# Sequence Variation in an Antibody Fv Against a Rho-Binding Antiterminator

The target was the Rho-binding antiterminator from *Christiangramia*, possibly represented by a single domain. The binder was an antibody Fv, comprising VH and VL. All structures were computed rather than measured, and every statement about binding was a prediction drawn from scoring the modelled interface. Whether any of these antibodies binds in reality is unknown.

Target sequence: MNVQQLFDTLFSLFRNGKKIHIFYVEKRLRFGKYHVLHLDDCELLPDESGRVEIGRGNDVDTILTQANQEYENVKLCQECCESDKPKLKA

Starting design: VH: DVQLVESGGGLVQPGGSRKLSCAASGFTSSRGSSHWVRQAPEMGLEWVAYITLRQGKIYYGDTVKGRFTISRDNPKNTLFLQMTSLRSEDTAMYYCARTEYPRDDPDILRDYWGQGTSVTVSS VL: NIMLTQSPSSLAVSAGERVTMSCKSTQSLSSPYFPNIDLAWYQQKPGQSPKLLIYWVSNRASGVPDRFTGSGSGTDFTLTINSVQPEDLAVYYCHQSNYGHTFGGGTKLEIK

In silico complex, binder last:
């Protein structure tokens, strides 16, 4: 990768205005009921052996839908996903 | 055997500055957050700021944003609150608090508080 | 920002009585996306720091007697003390961290 290619990549990320996140599903089935979805920078992210990368993107709803196709019941981590999730009020 | 001890309070003039410290000891978890919470005399609790233990993400309450800075010295297990442009409404007991999630059971929440340090902003 | 309104602001009861106090949020804290509602109850005895009693609406913190129970969903949450003891003299605060961090104004419990 030359210097111009690196610059163009970095500039494109800033121009788009949205950060791409890596999403992980916690392997542990909590209370026998659900798995938890985390961002890659989550304070509560399990160690590598306790997690599976489910997808990358900037839309948590899309990733959650992908996760629920592979896992029966997936919930968002309240620590990392609290401020970005859609509100459910009518 | 865990302990949080605040220090650095006292009397300060309006417009002045003060740096609070919170020494932590006996903690073994690295997941959670450290907080500053204040309570004006005979009033309720107000959340001031927090910083996450591993990632260092910082958040402020609206009433202090731009005037207060939370920071830490991890080697010394010390949390700080740098306060500037102090006003009379900043007069309060300032508590250091810590929320932890045990490494092997993230469904358990543990919460710890210091005894507080008093800041009085008076002309 | 979410506001939490606690009621009553104060009450006085005899030891052994059942006490119920309310915390109401300006918007629903319930969500199908999250496993728990981050609604907690803190106890602050005179001259002391706050102490966590209940987290996630109904989970008792370590060492909290089983006479303390929490319940609720949506916008309405309740702390109940089934048989009040003299050492329960305190101000009780609810707290939410679903959307920022907010404390209620407190409910002062006095023992006759």
């Amino acid at each position: 990768m030359n210097v111009q290619q690196l610059f163009d990549t970095l500039f494109s990320l800033f121009r788009n205005g949205k950060k791409i996140h890596i999403f992980y599903v916690e392997k542990r089935l909590r209370f026998g009921k659900y798995h938890v979805l985390h961002l890659d920078d989550c304070e509560l992210l399990p160690d590598e052996s306790g997690r599976v990368e489910i997808g990358r993107g900037n839309d948590v709803d899309t990733i959650l839908t992908q996760a629920n196709q592979e896992y029966e019941n997936v919930k968002l981590c309240q620590e990392c996903c609290e401020s970005d999730k859609p509100k459910l009020k009518a | 055997d865990v302990q949080l001890v605040e220090s650095g309070g006292g009397l300060v003039q309006p417009g002045g500055s003060r740096k609070l410290s919170c020494a932590a000891s006996g903690f073994t978890s690295s997941r959670g957050s450290s907080h500053w919470v204040r309570q004006a005399p005979e009033m309720g609790l107000e959340w001031v700021a927090y910083i996450t233990l591993r990632q260092g993400k910082i958040y402020y309450g609206d009433t202090v944003k731009g005037r207060f800075t939370i920071s830490r010295d991890n080697p010394k297990n010390t949390l700080f609150l740098q306060m500037t442009s102090l006003r009379s409404e900043d007069t309060a007991m300032y508590y250091c608090a810590r929320t932890e999630y045990p490494r092997d059971d993230p469904d358990i929440l543990r919460d710890y508080w210091g005894q507080g340090t008093s800041v009085t902003v008076s002309s | 920002n979410i506001m939490l309104t606690q009621s009553p602001s104060s009450l006085a009861v005899s030891a052994g009585e059942r006490v119920t106090m309310s915390c109401k949020s300006t918007q629903s804290l319930s969500s199908p996306y999250f496993p728990n509602i981050d609604l907690a109850w803190y106890q602050q005895k005179p001259g002391q720091s706050p102490k966590l009693l209940i987290y996630w609406v109904s989970n008792r913190a370590s060492g909290v007697p089983d006479r303390f129970t929490g319940s609720g969903s949506g916008t309405d949450f309740t702390l109940t003390i089934n048989s009040v003891q003299p050492e329960d003299l305190a101000v009780y605060y609810c707290h939410q961290s679903n959307y920022g961090h907010t404390f209620g104004g407190g409910t002062k419990l006095e023992i006759k």

Residues were numbered sequentially along each chain. In the starting model, the first two VH CDRs lay against the target loop from Asp41 to Asp47, where VH Arg31 and Lys57 met acidic residues. CDR-H3 reached target Arg28 and Arg30 through VH Asp107. The long CDR-L1 covered a mixed surface: VL Tyr33 met Asp61, Leu64 and Leu76, while VL Phe34 packed around Cys77 and Cys81. Mutations were tried in turn on the best design so far, and a variant replaced that design only if it was predicted to bind better.

## 1. VH position 32 and VL position 36

Applied to the starting design, VH p.Gly32Ser with VL p.Asn36Leu was predicted to be binding-neutral, and the starting design was retained. VH Ser32 kept the backbone hydrogen bond to target Glu43. VL Leu36 kept its backbone bond to Gln78 and added packing on Phe31. The binder shifted slightly in the model, and VH Arg31 lost a hydrogen bond to the backbone of Leu44. The new hydrophobic contact may have been offset by such losses.

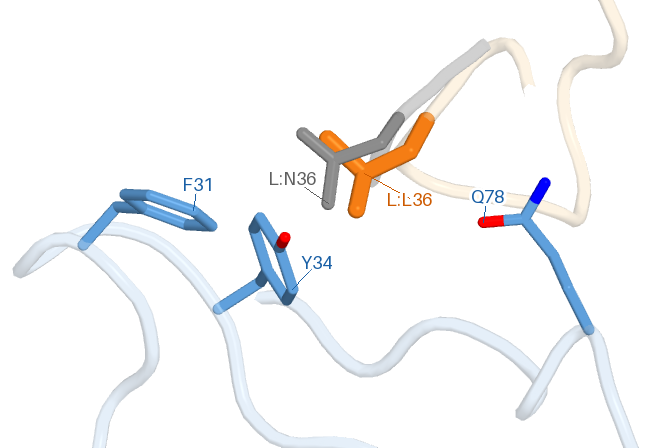
Close-up of VL p.Asn36Leu, with the old side chain in gray, the new one in orange and target Phe31, Tyr34 and Gln78 in blue; the old binder is laid onto the new pose. Only one of the repeated predictions is pictured each time, with dashes for its possible hydrogen bonds; only those that persist from model to model count as bonds in the text.

## 2. VH position 101 and VL position 28

Here is what VH p.Tyr101Ser and VL p.Ser28Ile together did to this binder: they lowered its predicted affinity, and the variant was set aside. VH Tyr101 had packed on target Leu44, whereas Ser101 made no lasting contact. VL position 28 touched nothing consistently before or after. The small, polar serine probably could not replace the tyrosine ring's cover over Leu44, although the two mutations were not separated.

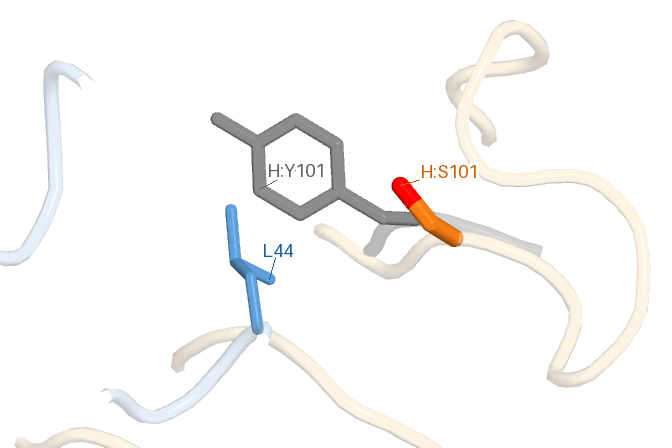
Close-up of VH p.Tyr101Ser beside target Leu44.

## 3. VH positions 54, 57 and 107 and VL position 27

Introducing VH p.Arg54Lys, p.Lys57His and p.Asp107Gln with VL p.Gln27Glu gave a predicted decline in binding, so the starting design still stood. In that design, VH Arg54 packed on target Glu43, Lys57 formed a salt bridge with Asp41, Asp107 paired with Arg28 and Arg30, and VL Gln27 packed on Lys89. The variant's model was too uncertain to show what replaced these contacts. Histidine, largely uncharged at neutral pH, may have paired less well with Asp41, but no single mutation could be held responsible.

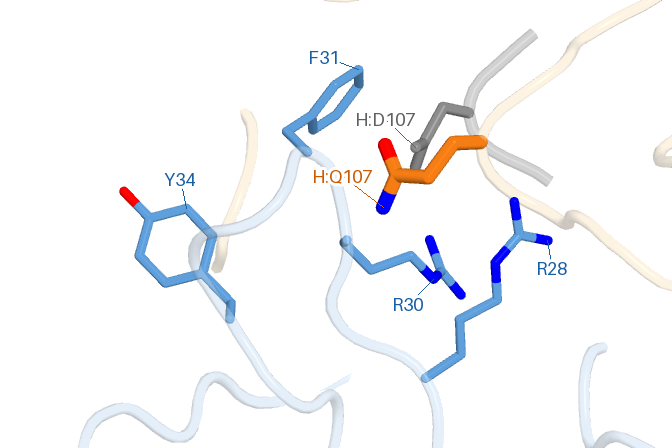
Close-up of VH p.Asp107Gln with target Arg28, Arg30, Phe31 and Tyr34.

## 4. VH position 55

When VH p.Gln55Asn was introduced into the starting design, predicted binding to the target improved, and this variant became the best design so far. Gln55 had packed on target Asp41 while its backbone bonded to Glu43. Asn55 kept the backbone bond, and its side chain now formed a hydrogen bond to the backbone of Asp41. The shorter amide probably suited this site better, since the gain outweighed two lost VL contacts, Phe34 with Lys85 and Tyr99 with Glu82. As the only change, p.Gln55Asn could be credited with the improvement.

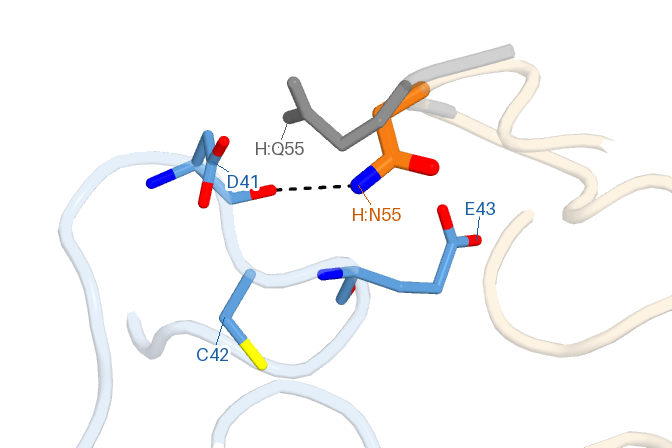
Close-up of VH p.Gln55Asn with target Asp41, Cys42 and Glu43.

## 5. VH positions 31 and 52 and VL positions 30 and 35

In our computational screen, the combination of VH p.Arg31Lys and p.Thr52Ser with VL p.Ser30Asn and p.Pro35Leu was predicted to weaken binding greatly. The best design so far was unchanged. There, VH Arg31 bonded to the backbone of target Leu44 and Leu45, VH Thr52 packed on Glu43, and VL Pro35 packed on Tyr34 and Lys75; VL Ser30 had no lasting contact. With no dependable model of the variant, the cause of the decline could not be assigned.

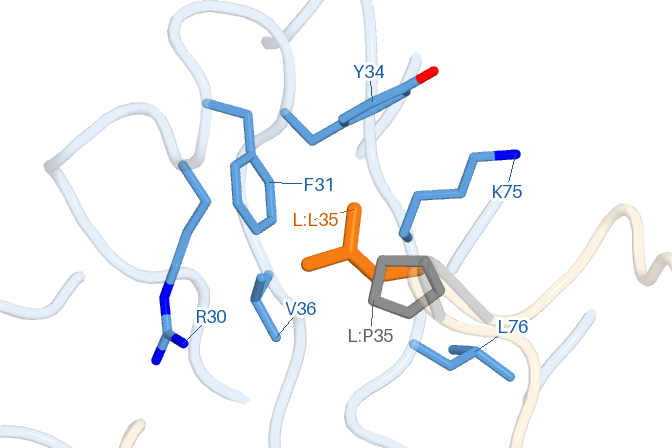
Close-up of VL p.Pro35Leu with nearby target residues including Phe31, Tyr34 and Lys75.

## 6. VH positions 30, 33 and 53 and VL position 33

The set VH p.Ser30Asn, p.Ser33Thr and p.Leu53Tyr with VL p.Tyr33Arg was likely, relative to the best design so far, beneficial for binding the target. This prediction made it the new best design. VL Tyr33 had formed a hydrogen bond to target Asp61; Arg33 formed a salt bridge with it and also bonded to the backbone of Asp84, while keeping its backbone pairing with Leu76. VH Tyr53 retained the backbone bond to Glu43, and VH Asn30 and Thr33 made only glancing contacts. Elsewhere, VH Tyr50 gained a hydrogen bond to Glu79, and VH Lys57 moved its salt bridge from Asp41 to Glu79. Arginine's positive charge plausibly suited Asp61, though the four mutations were not tested apart.

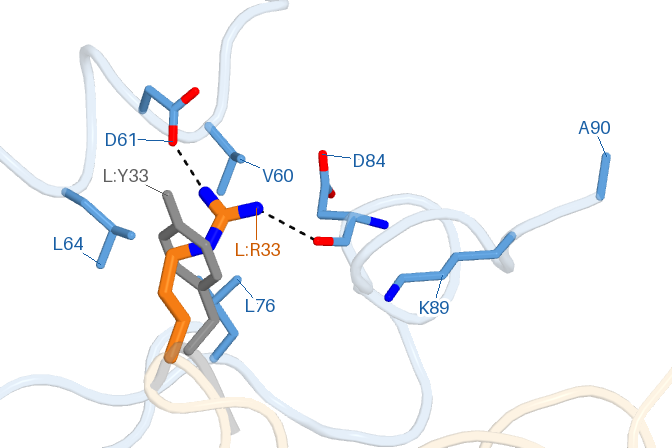
Close-up of VL p.Tyr33Arg with target residues including Asp61, Leu64, Leu76 and Asp84.

## 7. VL positions 27 and 38

Applied to the best design so far, VL p.Gln27Asp with p.Asp38Ile was predicted to disfavor binding, and it was not carried forward. Gln27 had packed on target Leu88 and Lys89 and bonded to the backbone of Lys89; Asp27 kept only the Leu88 contact. At position 38, a hydrogen bond to Gln78 gave way to packing by isoleucine. A hydrophobic side chain cannot form that bond, which may explain part of the decline. VH Lys57 also lost its salt bridge with Glu79.

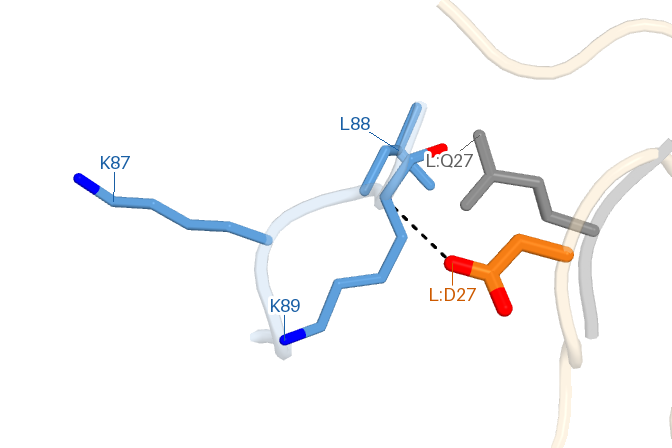
Close-up of VL p.Gln27Asp with target Lys87, Leu88 and Lys89.

## 8. VH position 107 and VL position 32

Here is what VH p.Asp107Gln and VL p.Pro32Tyr did to this binder: together they raised its predicted affinity, and the pair was carried forward. VH Asp107 had formed salt bridges with target Arg28 and Arg30; Gln107 instead formed a hydrogen bond to Arg28 and packed on both arginines. VL Tyr32 preserved the backbone bond to Lys75. VH Tyr59 gained packing on Glu82 and VH Pro106 on Pro46, while VH Arg54 lost bonds to the backbone of Glu43 and Leu45. These mixed changes did not show which mutation helped.

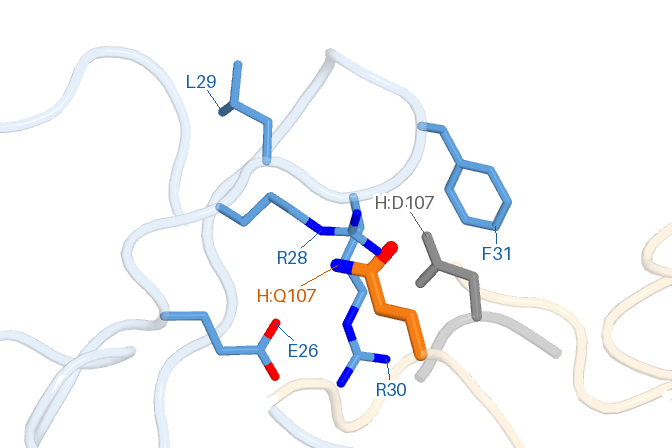
Close-up of VH p.Asp107Gln with target residues including Arg28, Arg30 and Phe31.

## 9. VH positions 52 and 101

Introducing VH p.Thr52Ser with p.Tyr101Asn gave a large predicted decline in binding, leaving the best design so far in place. Thr52 had packed on target Glu43 and Tyr101 on Leu44. The variant had no reliable modelled pose, so the fate of these contacts was unknown. Asparagine lacks tyrosine's aromatic ring and probably covered Leu44 poorly, but the serine may have contributed too.

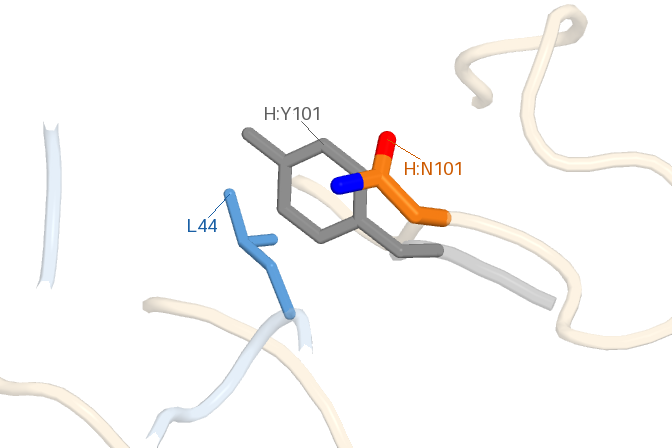
Close-up of VH p.Tyr101Asn near target Leu44, with the variant laid onto the earlier design's pose.

## 10. VH position 52

When VH p.Thr52Val was introduced into the best design so far, predicted binding to the target declined greatly, and the mutation was dropped. Thr52's packing on target Glu43 disappeared and the pose shifted. VH Arg54 gained a salt bridge with Asp41, but VH Gly32 and Tyr53 lost backbone bonds to Glu43, and VH Tyr50 lost its bond to Glu79. Valine is close to threonine in size but lacks the hydroxyl group, so reduced polarity beside Glu43 may have mattered. Here the mutation stood alone, so the decline belonged to it.

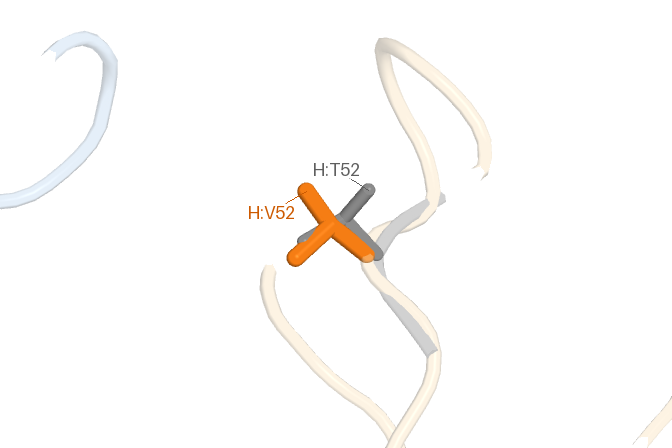
Close-up of VH p.Thr52Val with the old binder laid onto the new pose, where no target residue is close enough to be drawn.

## 11. VH positions 59 and 105 and VL positions 35 and 99

In our computational screen, VH p.Tyr59Glu and p.Asp105Tyr with VL p.Pro35Val and p.Tyr99Asn were predicted to weaken binding greatly, and the best design so far was kept. VH Tyr59 had bonded to and packed on target Glu82, and VH Asp105 had paired with Arg28. VL Pro35 had packed on Tyr34 and Lys75, and VL Tyr99 on Lys85 and Leu88. The new pose was unreliable. Glutamate at VH 59 would probably have faced Glu82 with like charge, though the other mutations could also have contributed.

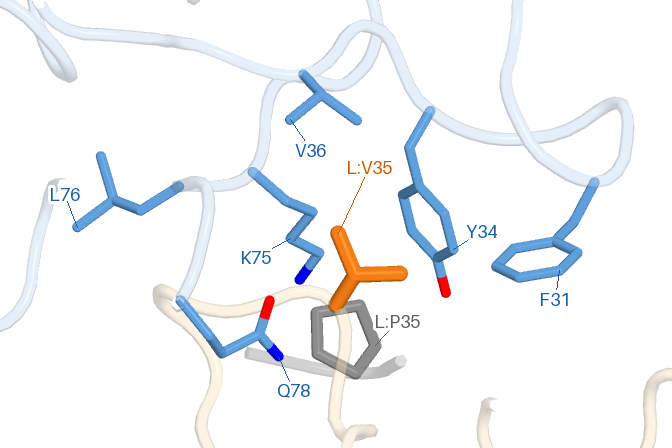
Close-up of VL p.Pro35Val with target residues including Tyr34, Lys75 and Gln78.

## 12. VH position 54 and VL position 34

VH p.Arg54Leu with VL p.Phe34Tyr was likely, relative to the best design so far, strongly detrimental to binding the target. On this prediction it was rejected. Leu54 kept its backbone bond to and packing on target Glu43 but lost the side-chain bond to the backbone of Cys42. VL Tyr34 kept its packing and gained bonds to the backbone of Cys81 and Asp84. Even so, VH Tyr50 and Lys57 lost their contacts with Glu79. Loss of arginine's positive charge near Glu43 may have contributed, but the effects of the two mutations were not isolated.

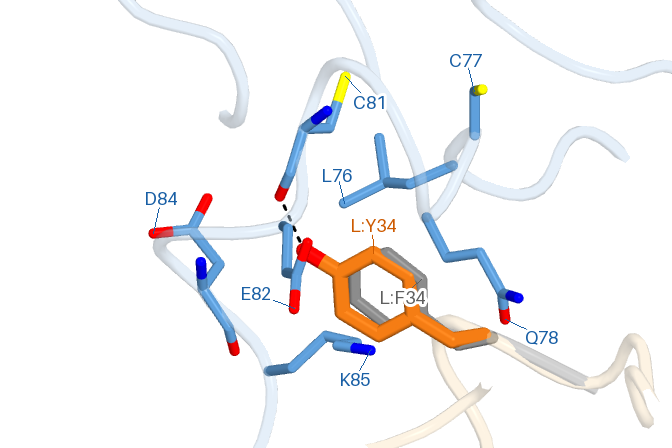
Close-up of VL p.Phe34Tyr with target residues including Cys77, Cys81, Glu82 and Asp84.

## 13. VH position 31 and VL position 33

Applied to the best design so far, VH p.Arg31Tyr with VL p.Arg33Tyr was predicted to disfavor binding strongly, so neither mutation was retained. VL Tyr33 gained packing on target Pro86 and Leu88 but lost the salt bridge with Asp61. VH position 31 made only slight contact in either model. VH Lys57 lost its salt bridge with Glu79, and VH Tyr59 its contacts with Glu82. Removing the positive charge opposite Asp61 was a plausible contributor.

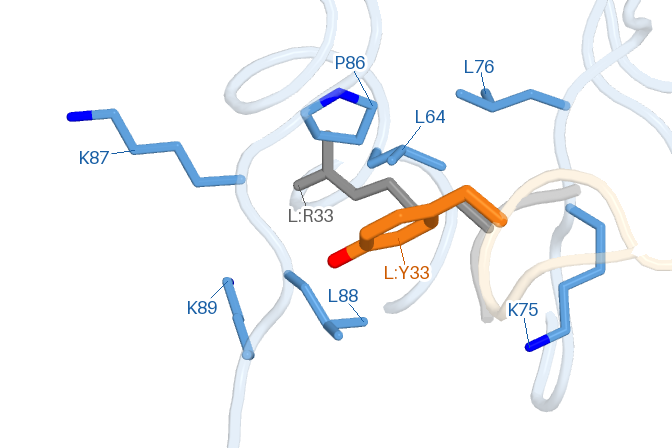
Close-up of VL p.Arg33Tyr with target residues including Leu64, Leu76, Pro86 and Leu88.

## 14. VH positions 52, 107 and 110 and VL position 32

Here is what VH p.Thr52Arg, p.Gln107Asp and p.Arg110Asn with VL p.Tyr32Ser did to this binder: they lowered its predicted affinity greatly, and the previous best remained. VH Arg52 formed salt bridges with target Glu79 and Glu82, and Asp107 formed one with Arg30. However, the pose shifted, and VH Tyr50 and Lys57 lost their contacts with Glu79. The bulky Arg52 may have displaced them. VL Ser32 kept the backbone bond to Lys75, and VH position 110 had no lasting contact before or after.

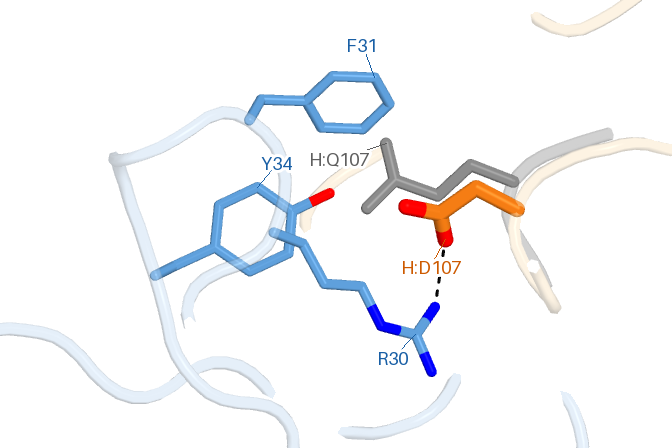
Close-up of VH p.Gln107Asp with target Arg30, Phe31 and Tyr34, with the old binder laid onto the new pose.

## 15. VH positions 32 and 50 and VL positions 33 and 99

Introducing VH p.Gly32Lys and p.Tyr50Lys with VL p.Arg33Ile and p.Tyr99Trp gave a large predicted decline in binding, and the variant was discarded. The parent had a VH Gly32 backbone bond to target Glu43, a VH Tyr50 bond to Glu79, a VL Arg33 salt bridge with Asp61, and VL Tyr99 packing on Lys85 and Leu88. No trustworthy pose showed their replacements. Uncharged isoleucine could not have preserved the Asp61 salt bridge, which probably accounted for some of the loss.

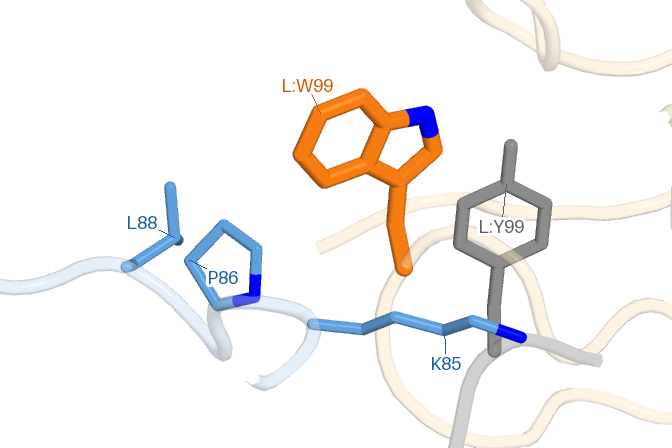
Close-up of VL p.Tyr99Trp with target Lys85, Pro86 and Leu88.

## 16. VH position 50 and VL position 33

When VH p.Tyr50Asp and VL p.Arg33Ser were introduced into the best design so far, predicted binding to the target declined greatly; that design was left unchanged. VH Asp50 lost the hydrogen bond to target Glu79. VL Ser33 kept its contacts with Leu76 but lost Asp61 and Leu64. Placing an acid near Glu79 and removing a base near Asp61 were both electrically unfavorable, a likely but unseparated explanation.

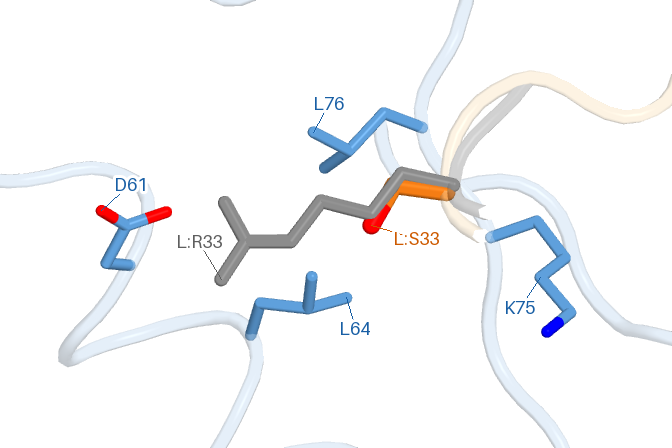
Close-up of VL p.Arg33Ser with target Asp61, Leu64, Lys75 and Leu76.

## 17. VH position 103 and VL position 32

In our computational screen, VH p.Arg103Glu with VL p.Tyr32Pro was predicted to weaken binding greatly, and the pair was not adopted. VH Glu103 kept the backbone-to-backbone bond with target Asp47 but placed like charge beside it. VL Pro32 retained the backbone bond to Lys75. Repulsion at Asp47 was the more visible problem, although the return to proline could not be excluded as a contributor.

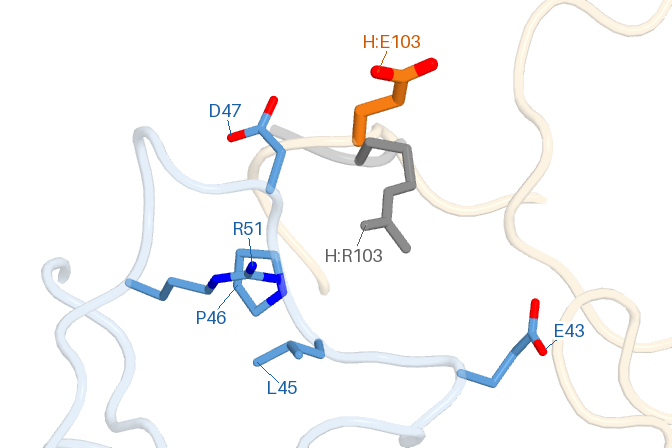
Close-up of VH p.Arg103Glu with target residues including Glu43, Leu45 and Asp47.

## 18. VH positions 57 and 107

VH p.Lys57Arg with p.Gln107Asp was likely, relative to the best design so far, beneficial for binding the target, and on that prediction it took over as the best design. Arg57 reproduced lysine's salt bridge with target Glu79 and its bond to the backbone there. Asp107 exchanged glutamine's hydrogen bond to Arg28 for a salt bridge. VH Pro106 moved from Pro46 to Arg28, and VH Tyr59 lost its packing on Glu82. The contacts did not settle which mutation helped, particularly as the reverse change at position 107 had accompanied an earlier improvement.

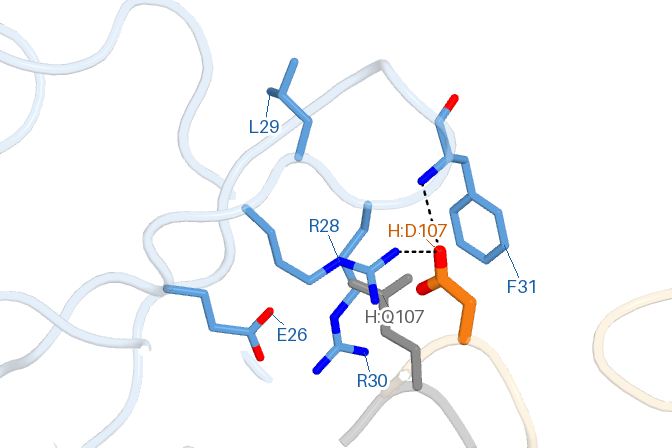
Close-up of VH p.Gln107Asp with target residues including Arg28, Arg30 and Phe31.

## The final design

The variant from section 18 was the overall best and was predicted to bind far better than the starting design. It differed from the start by VH p.Ser30Asn, p.Ser33Thr, p.Leu53Tyr, p.Gln55Asn and p.Lys57Arg, and by VL p.Pro32Tyr and p.Tyr33Arg. VH position 107 had returned to its original aspartate.

Final design: VH: DVQLVESGGGLVQPGGSRKLSCAASGFTSNRGTSHWVRQAPEMGLEWVAYITYRNGRIYYGDTVKGRFTISRDNPKNTLFLQMTSLRSEDTAMYYCARTEYPRDDPDILRDYWGQGTSVTVSS VL: NIMLTQSPSSLAVSAGERVTMSCKSTQSLSSYRFPNIDLAWYQQKPGQSPKLLIYWVSNRASGVPDRFTGSGSGTDFTLTINSVQPEDLAVYYCHQSNYGHTFGGGTKLEIK

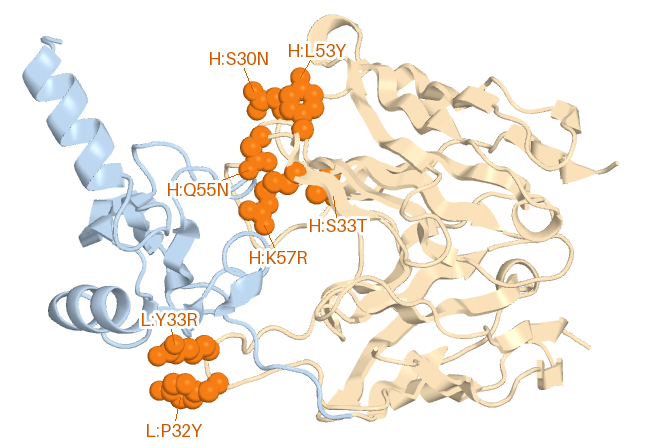
The whole final complex, with the target in pale blue, the binder in pale orange and the side chains that differ from the start as orange spheres.

## What this target wanted from a binder

The predictions favored a binder that matched the target's charges while covering its small hydrophobic patches. The clearest single-mutation evidence lay in CDR-H2: asparagine was preferred to glutamine at VH 55, beside target Asp41 and Glu43, and threonine to valine at VH 52, beside Glu43. Serine and arginine at VH 52 also appeared only in declining variants, though always with other mutations.

Positive charge was favored at VL 33, opposite Asp61. Arginine arrived in an improved variant, and its replacement by tyrosine, isoleucine or serine accompanied large declines, always in combination. Basic residues also suited VH 57 near Glu79 and VH 103 near Asp47. An acid at VH 103, or at VH 50 or 59 near Glu79 and Glu82, was best avoided, although none was tested alone. At VH 107, facing Arg28 and Arg30, both aspartate and glutamine appeared in improved variants, so no firm preference emerged.

For the hydrophobic patches, the predictions favored keeping tyrosine at VH 101 over Leu44, and proline at VL 35 beside Tyr34 and Lys75. VL Phe34 fitted the surface around Cys77 and Cys81, but its one replacement was confounded by the loss of VH Arg54. Small polar substitutes at VH 101 were best avoided, again with the caution that they were tested only alongside other changes.